The binder covers a patch of short strands and connecting loops on a biotin/lipoyl-binding carrier protein from Acetobacteraceae, whose sequence here may be a single domain. The patch mixes exposed hydrophobic side chains with charged and polar ones, and the binder, a nanobody, meets it with all three CDR loops. All the structures and outcomes that follow come from model predictions, and none is an experimental result.

Target sequence: MAEIRVKAEIAGSVWKILVQPGEAVAAEDSLMLLESMKMEIPVVAPRAGTVLEWRVAEGEAVAEGDVVVVLRA

Starting nanobody sequence: QVQLQESGGGLVQAGGSLRLSCAASGRGFVIIAMGWFRQAPGKEREFVAAINMYITKIKYVDSVKGRFTISRDNSKNTVYLEMNSLKPEDTAVYYCGALLDPTLDYEDENDYDYWGQGTQVTVSS

Predicted complex (target, then binder):
């Protein structure tokens, strides 16, 4: 079973987690919203899968390259 | 505060079509899903359709599957309900609701935090 580690592409804070573990998602679905420089930036699924585990919580600061969520393809 | 405004209701003959719209406005919140419910005179509000605003997830009540299509336009913060092959039993006030918590049930009216004023749909024989 392939696991996909989805990473933040820019530093920011976790504004809203949009899906829960167990949710099926399609490629390009928004999983989370980051706030960076007063902008809302979606973090999207790179391909279809199921949400396994969040590595961050709402309000948490993240750095570019941090793993935010793990999916199972 | 979330404000919802429905439009597109009206009078139509059986077999006809209508397209409802629901525009959401307000700041400081994230709408997870938007749903359409309807209430006929003397009946309780019932679920019709819902769409997630961020992922590919749509739900319909069985009685409208194949006839109604829900869609969204995130650039306008708006959802649509295209109603085809309308029947007299579709006559109701249609309400748009906003659900803000991704853990809640799209089909449960009590899980929606905000509602529009409703738009009347009347299907004549």
């Amino acid at each position: 079973m392939a696991e996909i580690r989805v990473k933040a592409e820019i530093a920011g804070s976790v504004w809203k987690i949009l899906v829960q573990p167990g949710e099926a998602v399609a490629a390009e679905d928004s999983l989370m919203l980051l706030e960076s420089m007063k902008m809302e930036i979606p973090v999207v699924a790179p391909r279809a899968g199921t949400v396994l585990e969040w590595r961050v919580a709402e309000g948490e600061a993240v750095a570019e390259g941090d793993v935010v969520v793990v999916l199972r393809a | 505060q979330v404000q919802l405004q429905e439009s597109g209701g009206g009078l139509v003959q059986a077999g006809g079509s209508l397209r409802l719209s629901c525009a959401a406005s307000g700041r400081g919140f994230v709408i997870i899903a938007m749903g359409w419910f309807r209430q006929a005179p003397g009946k309780e509000r019932e679920f019709v359709a819902a769409i997630n605003m961020y992922i590919t997830k749509i739900k319909y009540v069985d009685s409208v599957k194949g006839r109604f299509t829900i869609s969204r336009d995130n650039s306008k913060n708006t959802v649509y309900l295209e109603m085809n092959s309308l029947k007299p039993e579709d006559t109701a006030v249609y309400y748009c609701g906003a659900l803000l918590d991704p853990t809640l049930d799209y089909e449960d009216e009590n899980d929606y935090d905000y509602w529009g004023q409703g738009t009347q749909v009347t299907v004549s024989s």

Residues are numbered sequentially along each chain, with no antibody numbering scheme. In the starting complex, Val30 of CDR1 rests against the target's Trp15, Lys16 and Leu33, and its neighbour Ile32 against the target's Leu18. In CDR2, Tyr54 lies on the target's Leu18, Ser30 and Leu33, with a hydrogen bond between its backbone and that of Ser30. The binder's Ile55 contacts the target's Val19, Glu23 and Asp29, Thr56 hydrogen-bonds to that aspartate, and Lys57 forms a salt bridge with that glutamate. From CDR3, Pro102 touches the target's Leu18 and Thr103 its Gln20. Each mutant is built on and compared with the working design, the best so far, which begins as this starting sequence.

The first mutant has arginine in place of Thr56, phenylalanine in place of Pro102 and glutamine in place of Thr103. It comes out far behind in the prediction, and the model cannot place it reliably on the target. Three compact residues that touched the target's Asp29, Leu18 and Gln20 all become larger at once. Crowding is plausible, but no single mutation can be blamed, and the starting sequence remains the working design.

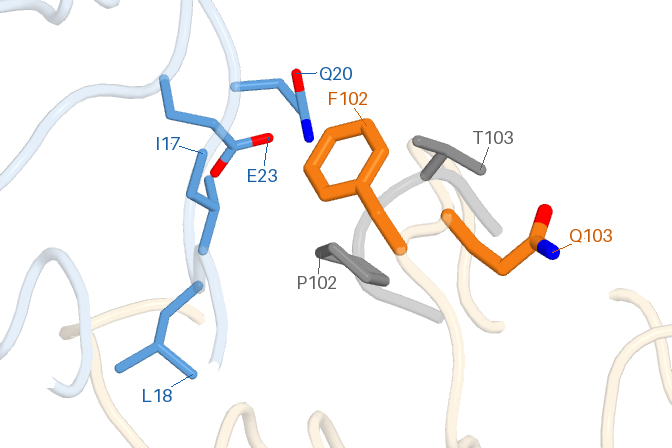
Phenylalanine in place of Pro102 and glutamine in place of Thr103, with old side chains in gray, new ones in orange, and the target's Ile17, Leu18, Gln20 and Glu23 in blue. Only one of the repeated predictions is pictured each time, with dashes for its possible hydrogen bonds; the discussion ignores those that don't recur across predictions.

Threonine in place of Pro102, together with serine in place of Asn110, is predicted to boost binding. Where the proline touched only the target's Leu18, the threonine also reaches Val19 and Gln20. Nearby in CDR3, Thr103 gives up its packing on Gln20, while Leu104 gains contact with the target's Glu23. Binder position 110 makes no lasting contact with either side chain. The resettled loop is a likely source of the gain, though the two mutations are not separated. Both enter the working design.

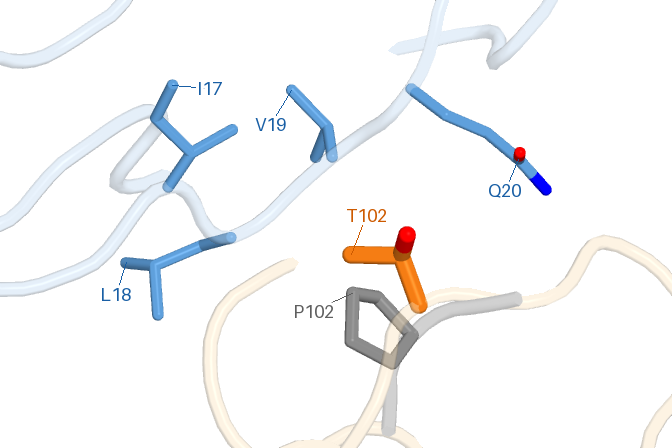
Threonine in place of Pro102, beside the target's Ile17, Leu18, Val19 and Gln20.

With glutamate in place of Asp101, predicted binding is essentially unchanged. The aspartate of CDR3 only grazes the target's Lys16, whereas the glutamate, longer by one methylene, forms a salt bridge with it. An exposed ion pair often gains little over leaving both charges in water, which may be the case here. The working design keeps the aspartate.

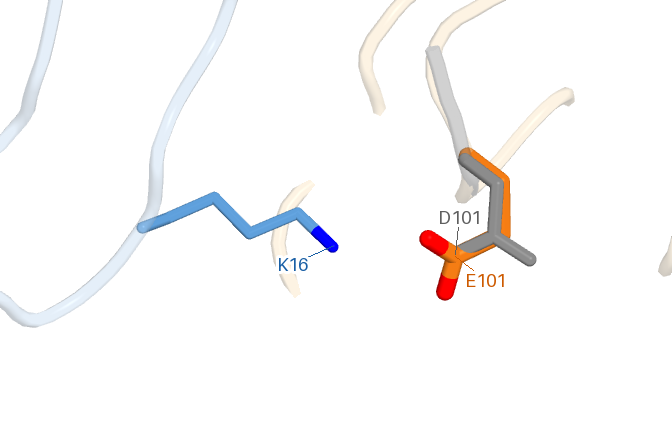
Glutamate in place of Asp101, with the target's Lys16.

Tryptophan in place of Leu100 is predicted to destabilize the complex severely. The leucine, in CDR3, makes a backbone hydrogen bond to the target's Lys16, and the tryptophan keeps only a glancing contact with that residue. The large indole ring may displace the loop without finding any target surface to bury in return. Leucine stays.

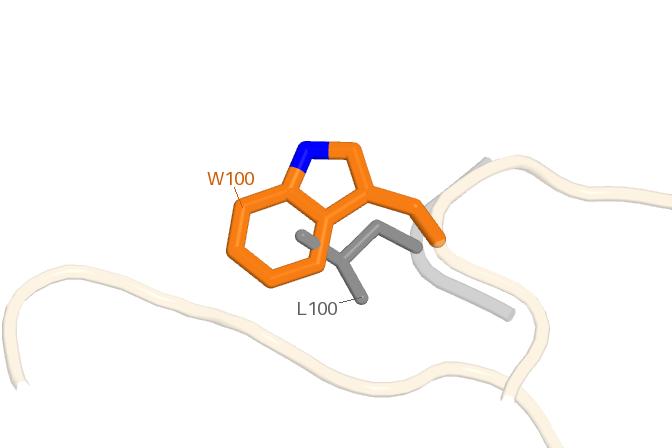
Tryptophan in place of Leu100, with no target residue close enough to be drawn.

A mutant with tyrosine in place of Lys57 comes out about level in the prediction. The salt bridge to the target's Glu23 disappears, and the tyrosine holds no steady contact of its own. Elsewhere, the binder's Tyr106 picks up a hydrogen bond to Glu23, and Thr102 gains a backbone hydrogen bond to the target's Gln20. These new bonds may offset the lost ion pair. The mutation is not carried forward.

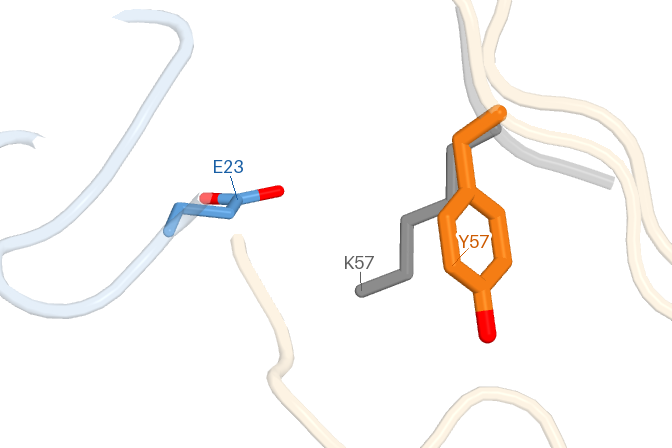
Tyrosine in place of Lys57, with the target's Glu23.

Combining tyrosine in place of Ile32 with phenylalanine in place of Leu104 is predicted to diminish binding sharply, and no dependable docking arrangement emerges. In the working design, Ile32 fits against the target's Lys16 and Leu18, and Leu104 against its Gln20 and Glu23. Rigid aromatic rings may be too bulky for one or both of these spots. Neither mutation is kept.

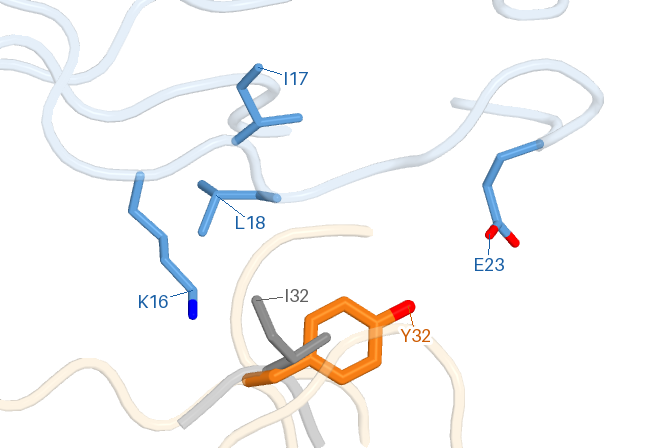
Tyrosine in place of Ile32, near the target's Lys16, Ile17, Leu18 and Glu23.

Valine in place of Thr102 is predicted to stabilize the complex. The two side chains have almost the same shape, with a methyl replacing the hydroxyl, and both lie against the target's Leu18, Val19 and Gln20. A fully nonpolar group probably suits this largely hydrophobic spot, since a hydroxyl sheds water at a cost. The gain comes even though the binder's Leu100 loses its backbone hydrogen bond to the target's Lys16, so losing that bond is unlikely to be the whole explanation for the tryptophan result. Valine joins the working design.

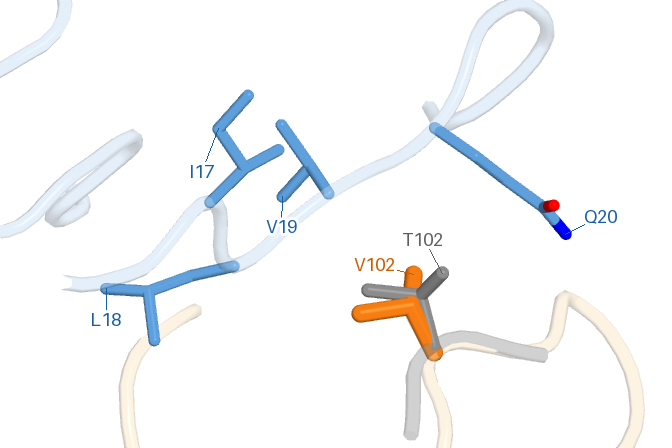
Valine in place of Thr102, beside the target's Ile17, Leu18, Val19 and Gln20.

Isoleucine in place of both Leu100 and Leu104 makes no clear difference to the prediction. Binder position 100 just brushes the target's Lys16 either way. At 104, the leucine's packing on the target's Gln20 and Glu23 shrinks to a light touch on Gln20, while the binder's Val30 trades the target's Trp15 for Leu33. The loop seems to tolerate this pair of same-sized replacements without profiting from them, and both leucines remain.

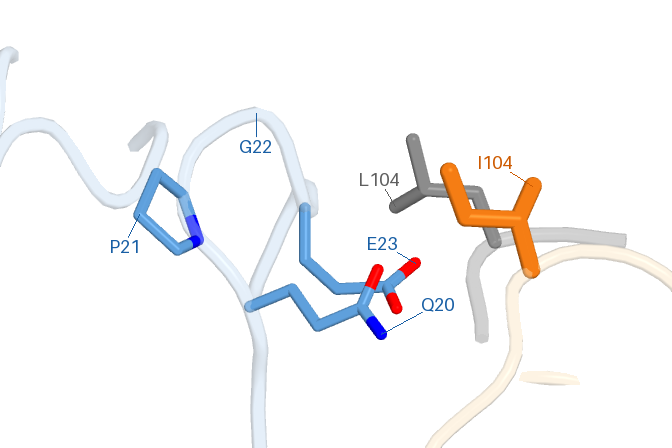
Isoleucine in place of Leu104, near the target's Gln20, Pro21, Gly22 and Glu23.

The next mutant, with leucine in place of Tyr54 and valine in place of Thr103, falls far behind in the prediction and has no trustworthy placement on the target. The tyrosine spans the target's Leu18, Ser30 and Leu33, whereas the threonine only skims Gln20 and Glu23. That makes position 54 the stronger suspect, although this pair alone cannot settle the matter. The working design is unchanged.

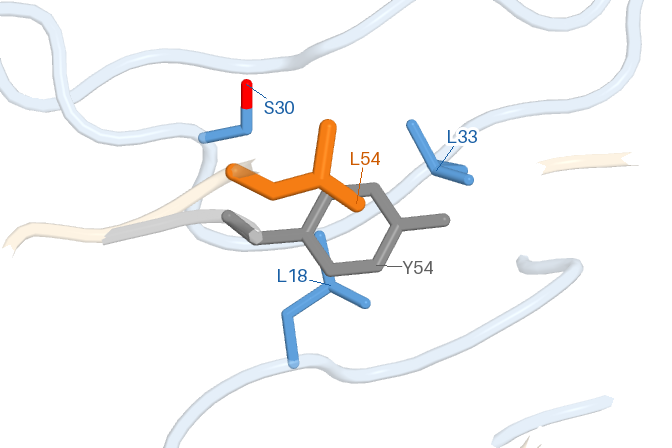
Leucine in place of Tyr54, with the target's Leu18, Ser30 and Leu33.

Glutamate in place of Asp101, now in a binder carrying Val102, comes out ahead in the prediction. Neither acid holds a steady contact with the target in this comparison, so the contacts do not explain the gain. The same mutation was neutral beside Thr102, which suggests that its value depends on the surrounding loop. Glu101 is carried forward.

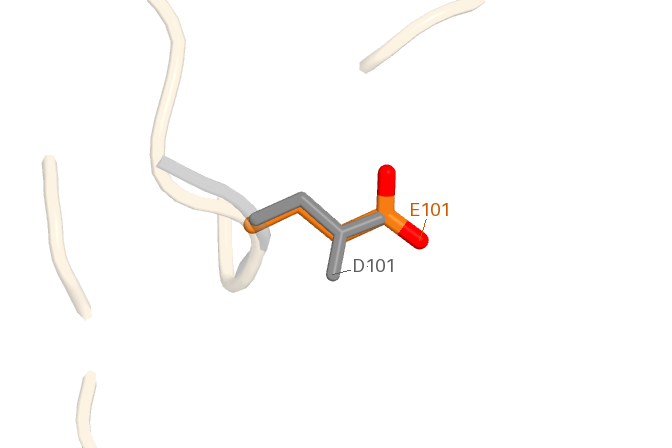
Glutamate in place of Asp101, with no target residue near enough to be drawn.

On its own, leucine in place of Tyr54 is predicted to diminish binding drastically. The model again finds no convincing position for the nanobody, so this mutation is enough to do the damage without Val103. Leucine is hydrophobic, but it presumably lacks the reach and flat face with which tyrosine covers the target's Leu18, Ser30 and Leu33 and supports the backbone pairing with Ser30. Tyrosine is retained.

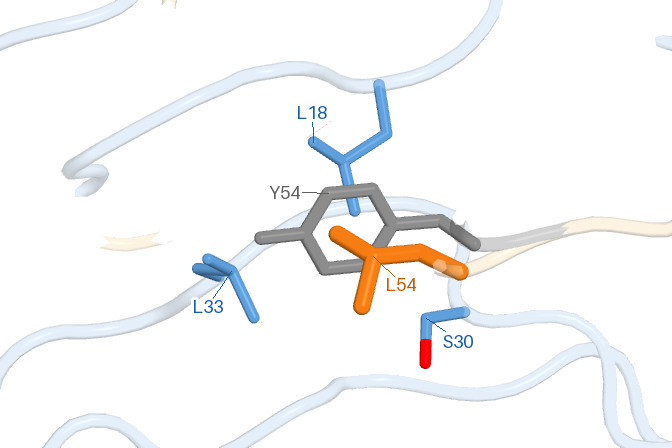
Leucine in place of Tyr54 as a single mutation, near the target's Leu18, Ser30 and Leu33.

Phenylalanine in place of Ile55 is predicted to destabilize the complex greatly, leaving its geometry uncertain. The isoleucine nestles among the target's Val19, Glu23 and Asp29. That space appears to suit a branched aliphatic side chain, and a ring could push CDR2 away from its neighbouring contacts. The working design keeps Ile55.

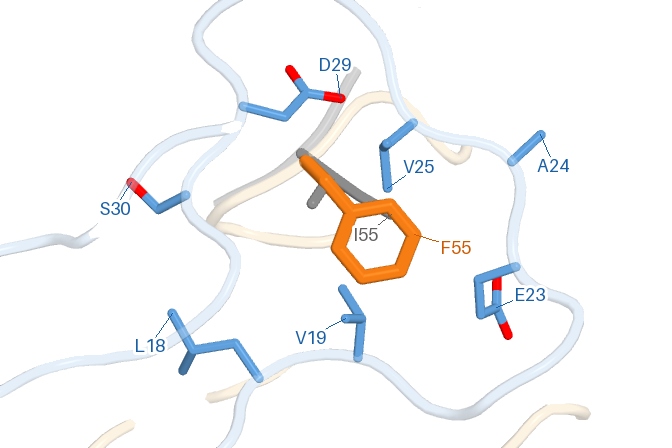
Phenylalanine in place of Ile55, among the target's Leu18, Val19, Glu23, Ala24, Val25, Asp29 and Ser30.

A triple mutant with isoleucine in place of Thr56, isoleucine in place of Leu99 and proline in place of Val102 is predicted to boost binding. Ile56 gives up the threonine's side-chain hydrogen bond to the target's Asp29 but keeps the backbone one. Position 99 stays out of steady contact. Proline, the original residue at 102, now covers the target's Leu18, Val19 and Gln20 just as valine did. Elsewhere, the binder's Val30 gains the target's Leu33, Leu100 recovers its backbone hydrogen bond to the target's Lys16, and Glu101 forms a salt bridge with that lysine. CDR3 may be better seated, but the credit cannot be divided among the mutations. All three pass into the working design.

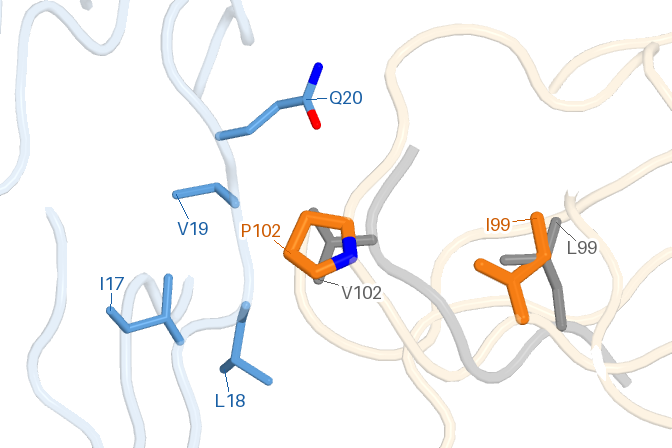
Proline in place of Val102 and isoleucine in place of Leu99, with the target's Ile17, Leu18, Val19 and Gln20.

Histidine in place of Lys57 comes out far behind in the prediction. The lysine both lies along the target's Glu23 and pairs with its charge, while the shorter, mostly neutral histidine makes no lasting contact. The binder's Ile32 gains packing on the target's Lys16, evidently too little to compensate. Tyrosine lost the same salt bridge without penalty in an earlier design, but there new hydrogen bonds appeared, one of them to Glu23. The difference may lie in leaving that glutamate without a substitute partner. Lysine stays.

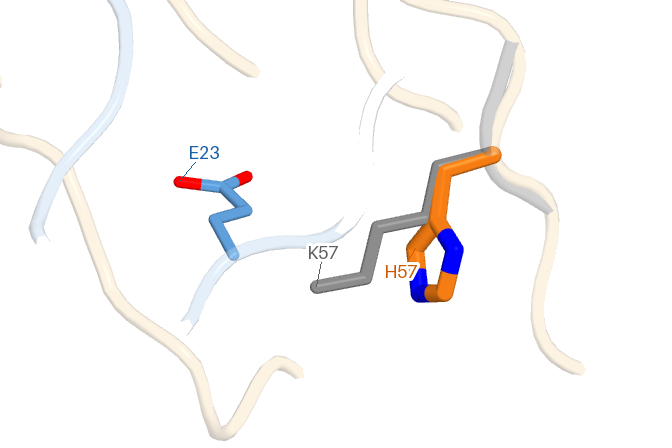
Histidine in place of Lys57, with the target's Glu23.

Glutamine in place of Tyr54, paired with aspartate in place of Glu101, is predicted to diminish binding heavily, and the nanobody has no well-defined position. The mutant removes the ring that covers the target's Leu18 and Leu33 and shortens the acid that pairs with its Lys16. The earlier leucine result points toward the missing ring, though either mutation could contribute. Neither is adopted.

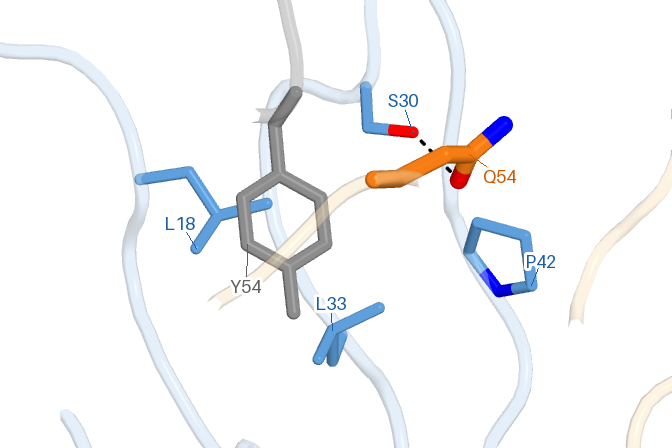
Glutamine in place of Tyr54, near the target's Leu18, Ser30, Leu33 and Pro42.

Taken alone, aspartate in place of Glu101 comes out behind in the prediction, though less severely than the double mutant, which suggests that Gln54 caused much of that loss. The aspartate keeps the salt bridge to the target's Lys16 and avoids the glutamate's close approach to the like-charged Glu58 of the target. The binder's Ile32 also gains contact with Lys16. These contacts do not account for the decline, and the working design keeps glutamate.

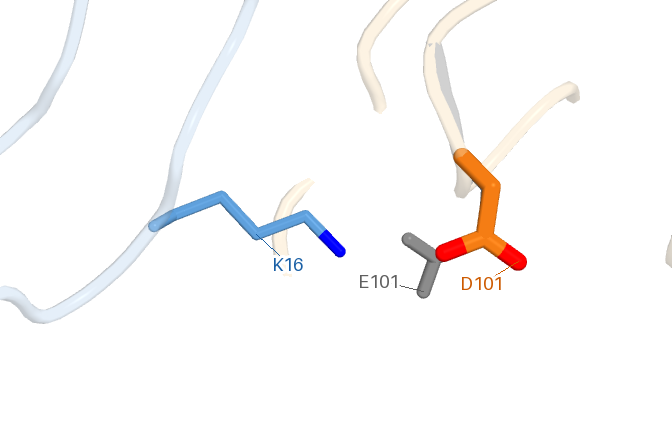
Aspartate in place of Glu101, with the target's Lys16.

Methionine in place of Ile56, along with histidine in place of Lys57, is predicted to destabilize the complex substantially. Met56 lacks the backbone hydrogen bond to the target's Asp29, and His57 only brushes the target's Glu23 and Ala24. The binder's Tyr54 also loses its packing on the target's Ser30 and Leu33 and its backbone bond to Ser30, as though CDR2 were peeling away. Histidine alone already brings a large predicted loss, so methionine's share is unclear. Both mutations are dropped.

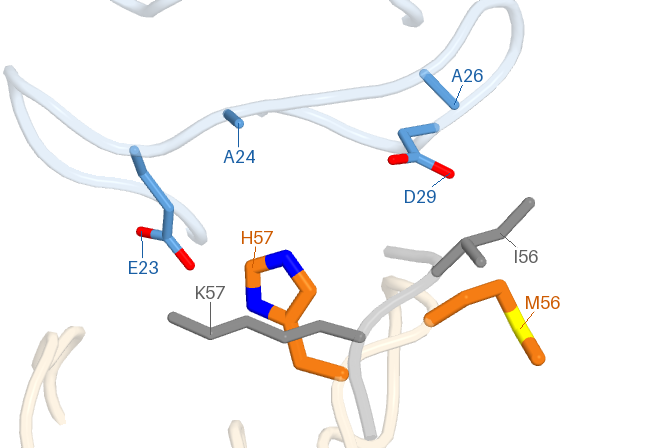
Histidine in place of Lys57 and methionine in place of Ile56, near the target's Glu23, Ala24, Ala26 and Asp29.

The best design overall is the one that emerged from the mutant combining Ile56, Ile99 and Pro102. It comes out far ahead of the start in the prediction, with a confidently modelled interface. It differs from the start by Ile56, Ile99, Glu101 and Ser110, since position 102 has returned to proline.

Final nanobody sequence: QVQLQESGGGLVQAGGSLRLSCAASGRGFVIIAMGWFRQAPGKEREFVAAINMYIIKIKYVDSVKGRFTISRDNSKNTVYLEMNSLKPEDTAVYYCGAILEPTLDYEDESDYDYWGQGTQVTVSS

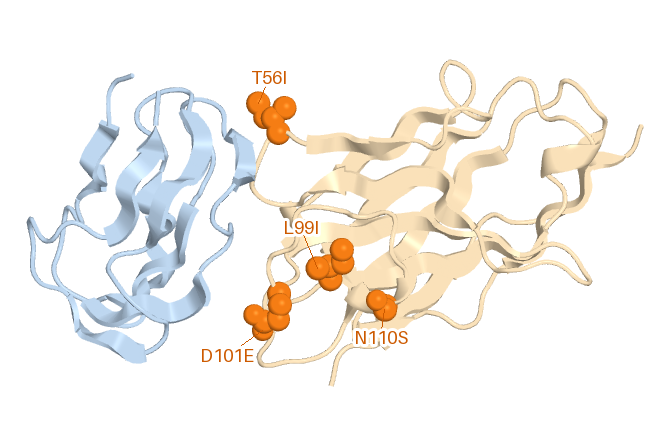
The whole final complex, with the target in pale blue, the binder in pale orange and the side chains that differ from the start as orange spheres.

For this target, the predictions favor a binder that surrounds the exposed Leu18 with close-fitting side chains: Ile32, the aromatic ring of Tyr54, and a small nonpolar residue such as proline or valine at 102. In CDR2 they favor isoleucine at 55, backbone hydrogen bonds from 54 and 56 to the target's Ser30 and Asp29, and lysine at 57 to partner the target's Glu23. Position 56 can do without a hydroxyl. Toward the edges, the binder's Val30 covers the target's Trp15 and Leu33, aliphatic residues serve at 100 and 104, and glutamate at 101, beside the target's Lys16, matches or beats aspartate.

The predictions argue against leucine at binder position 54, and probably glutamine too, against histidine at 57, and against phenylalanine at 55 or tryptophan at 100. Aromatic rings at 32, 102 and 104 also fare poorly, though only in combined mutants. Apart from the ring at 54, the modelled interface favors snug fit over added bulk.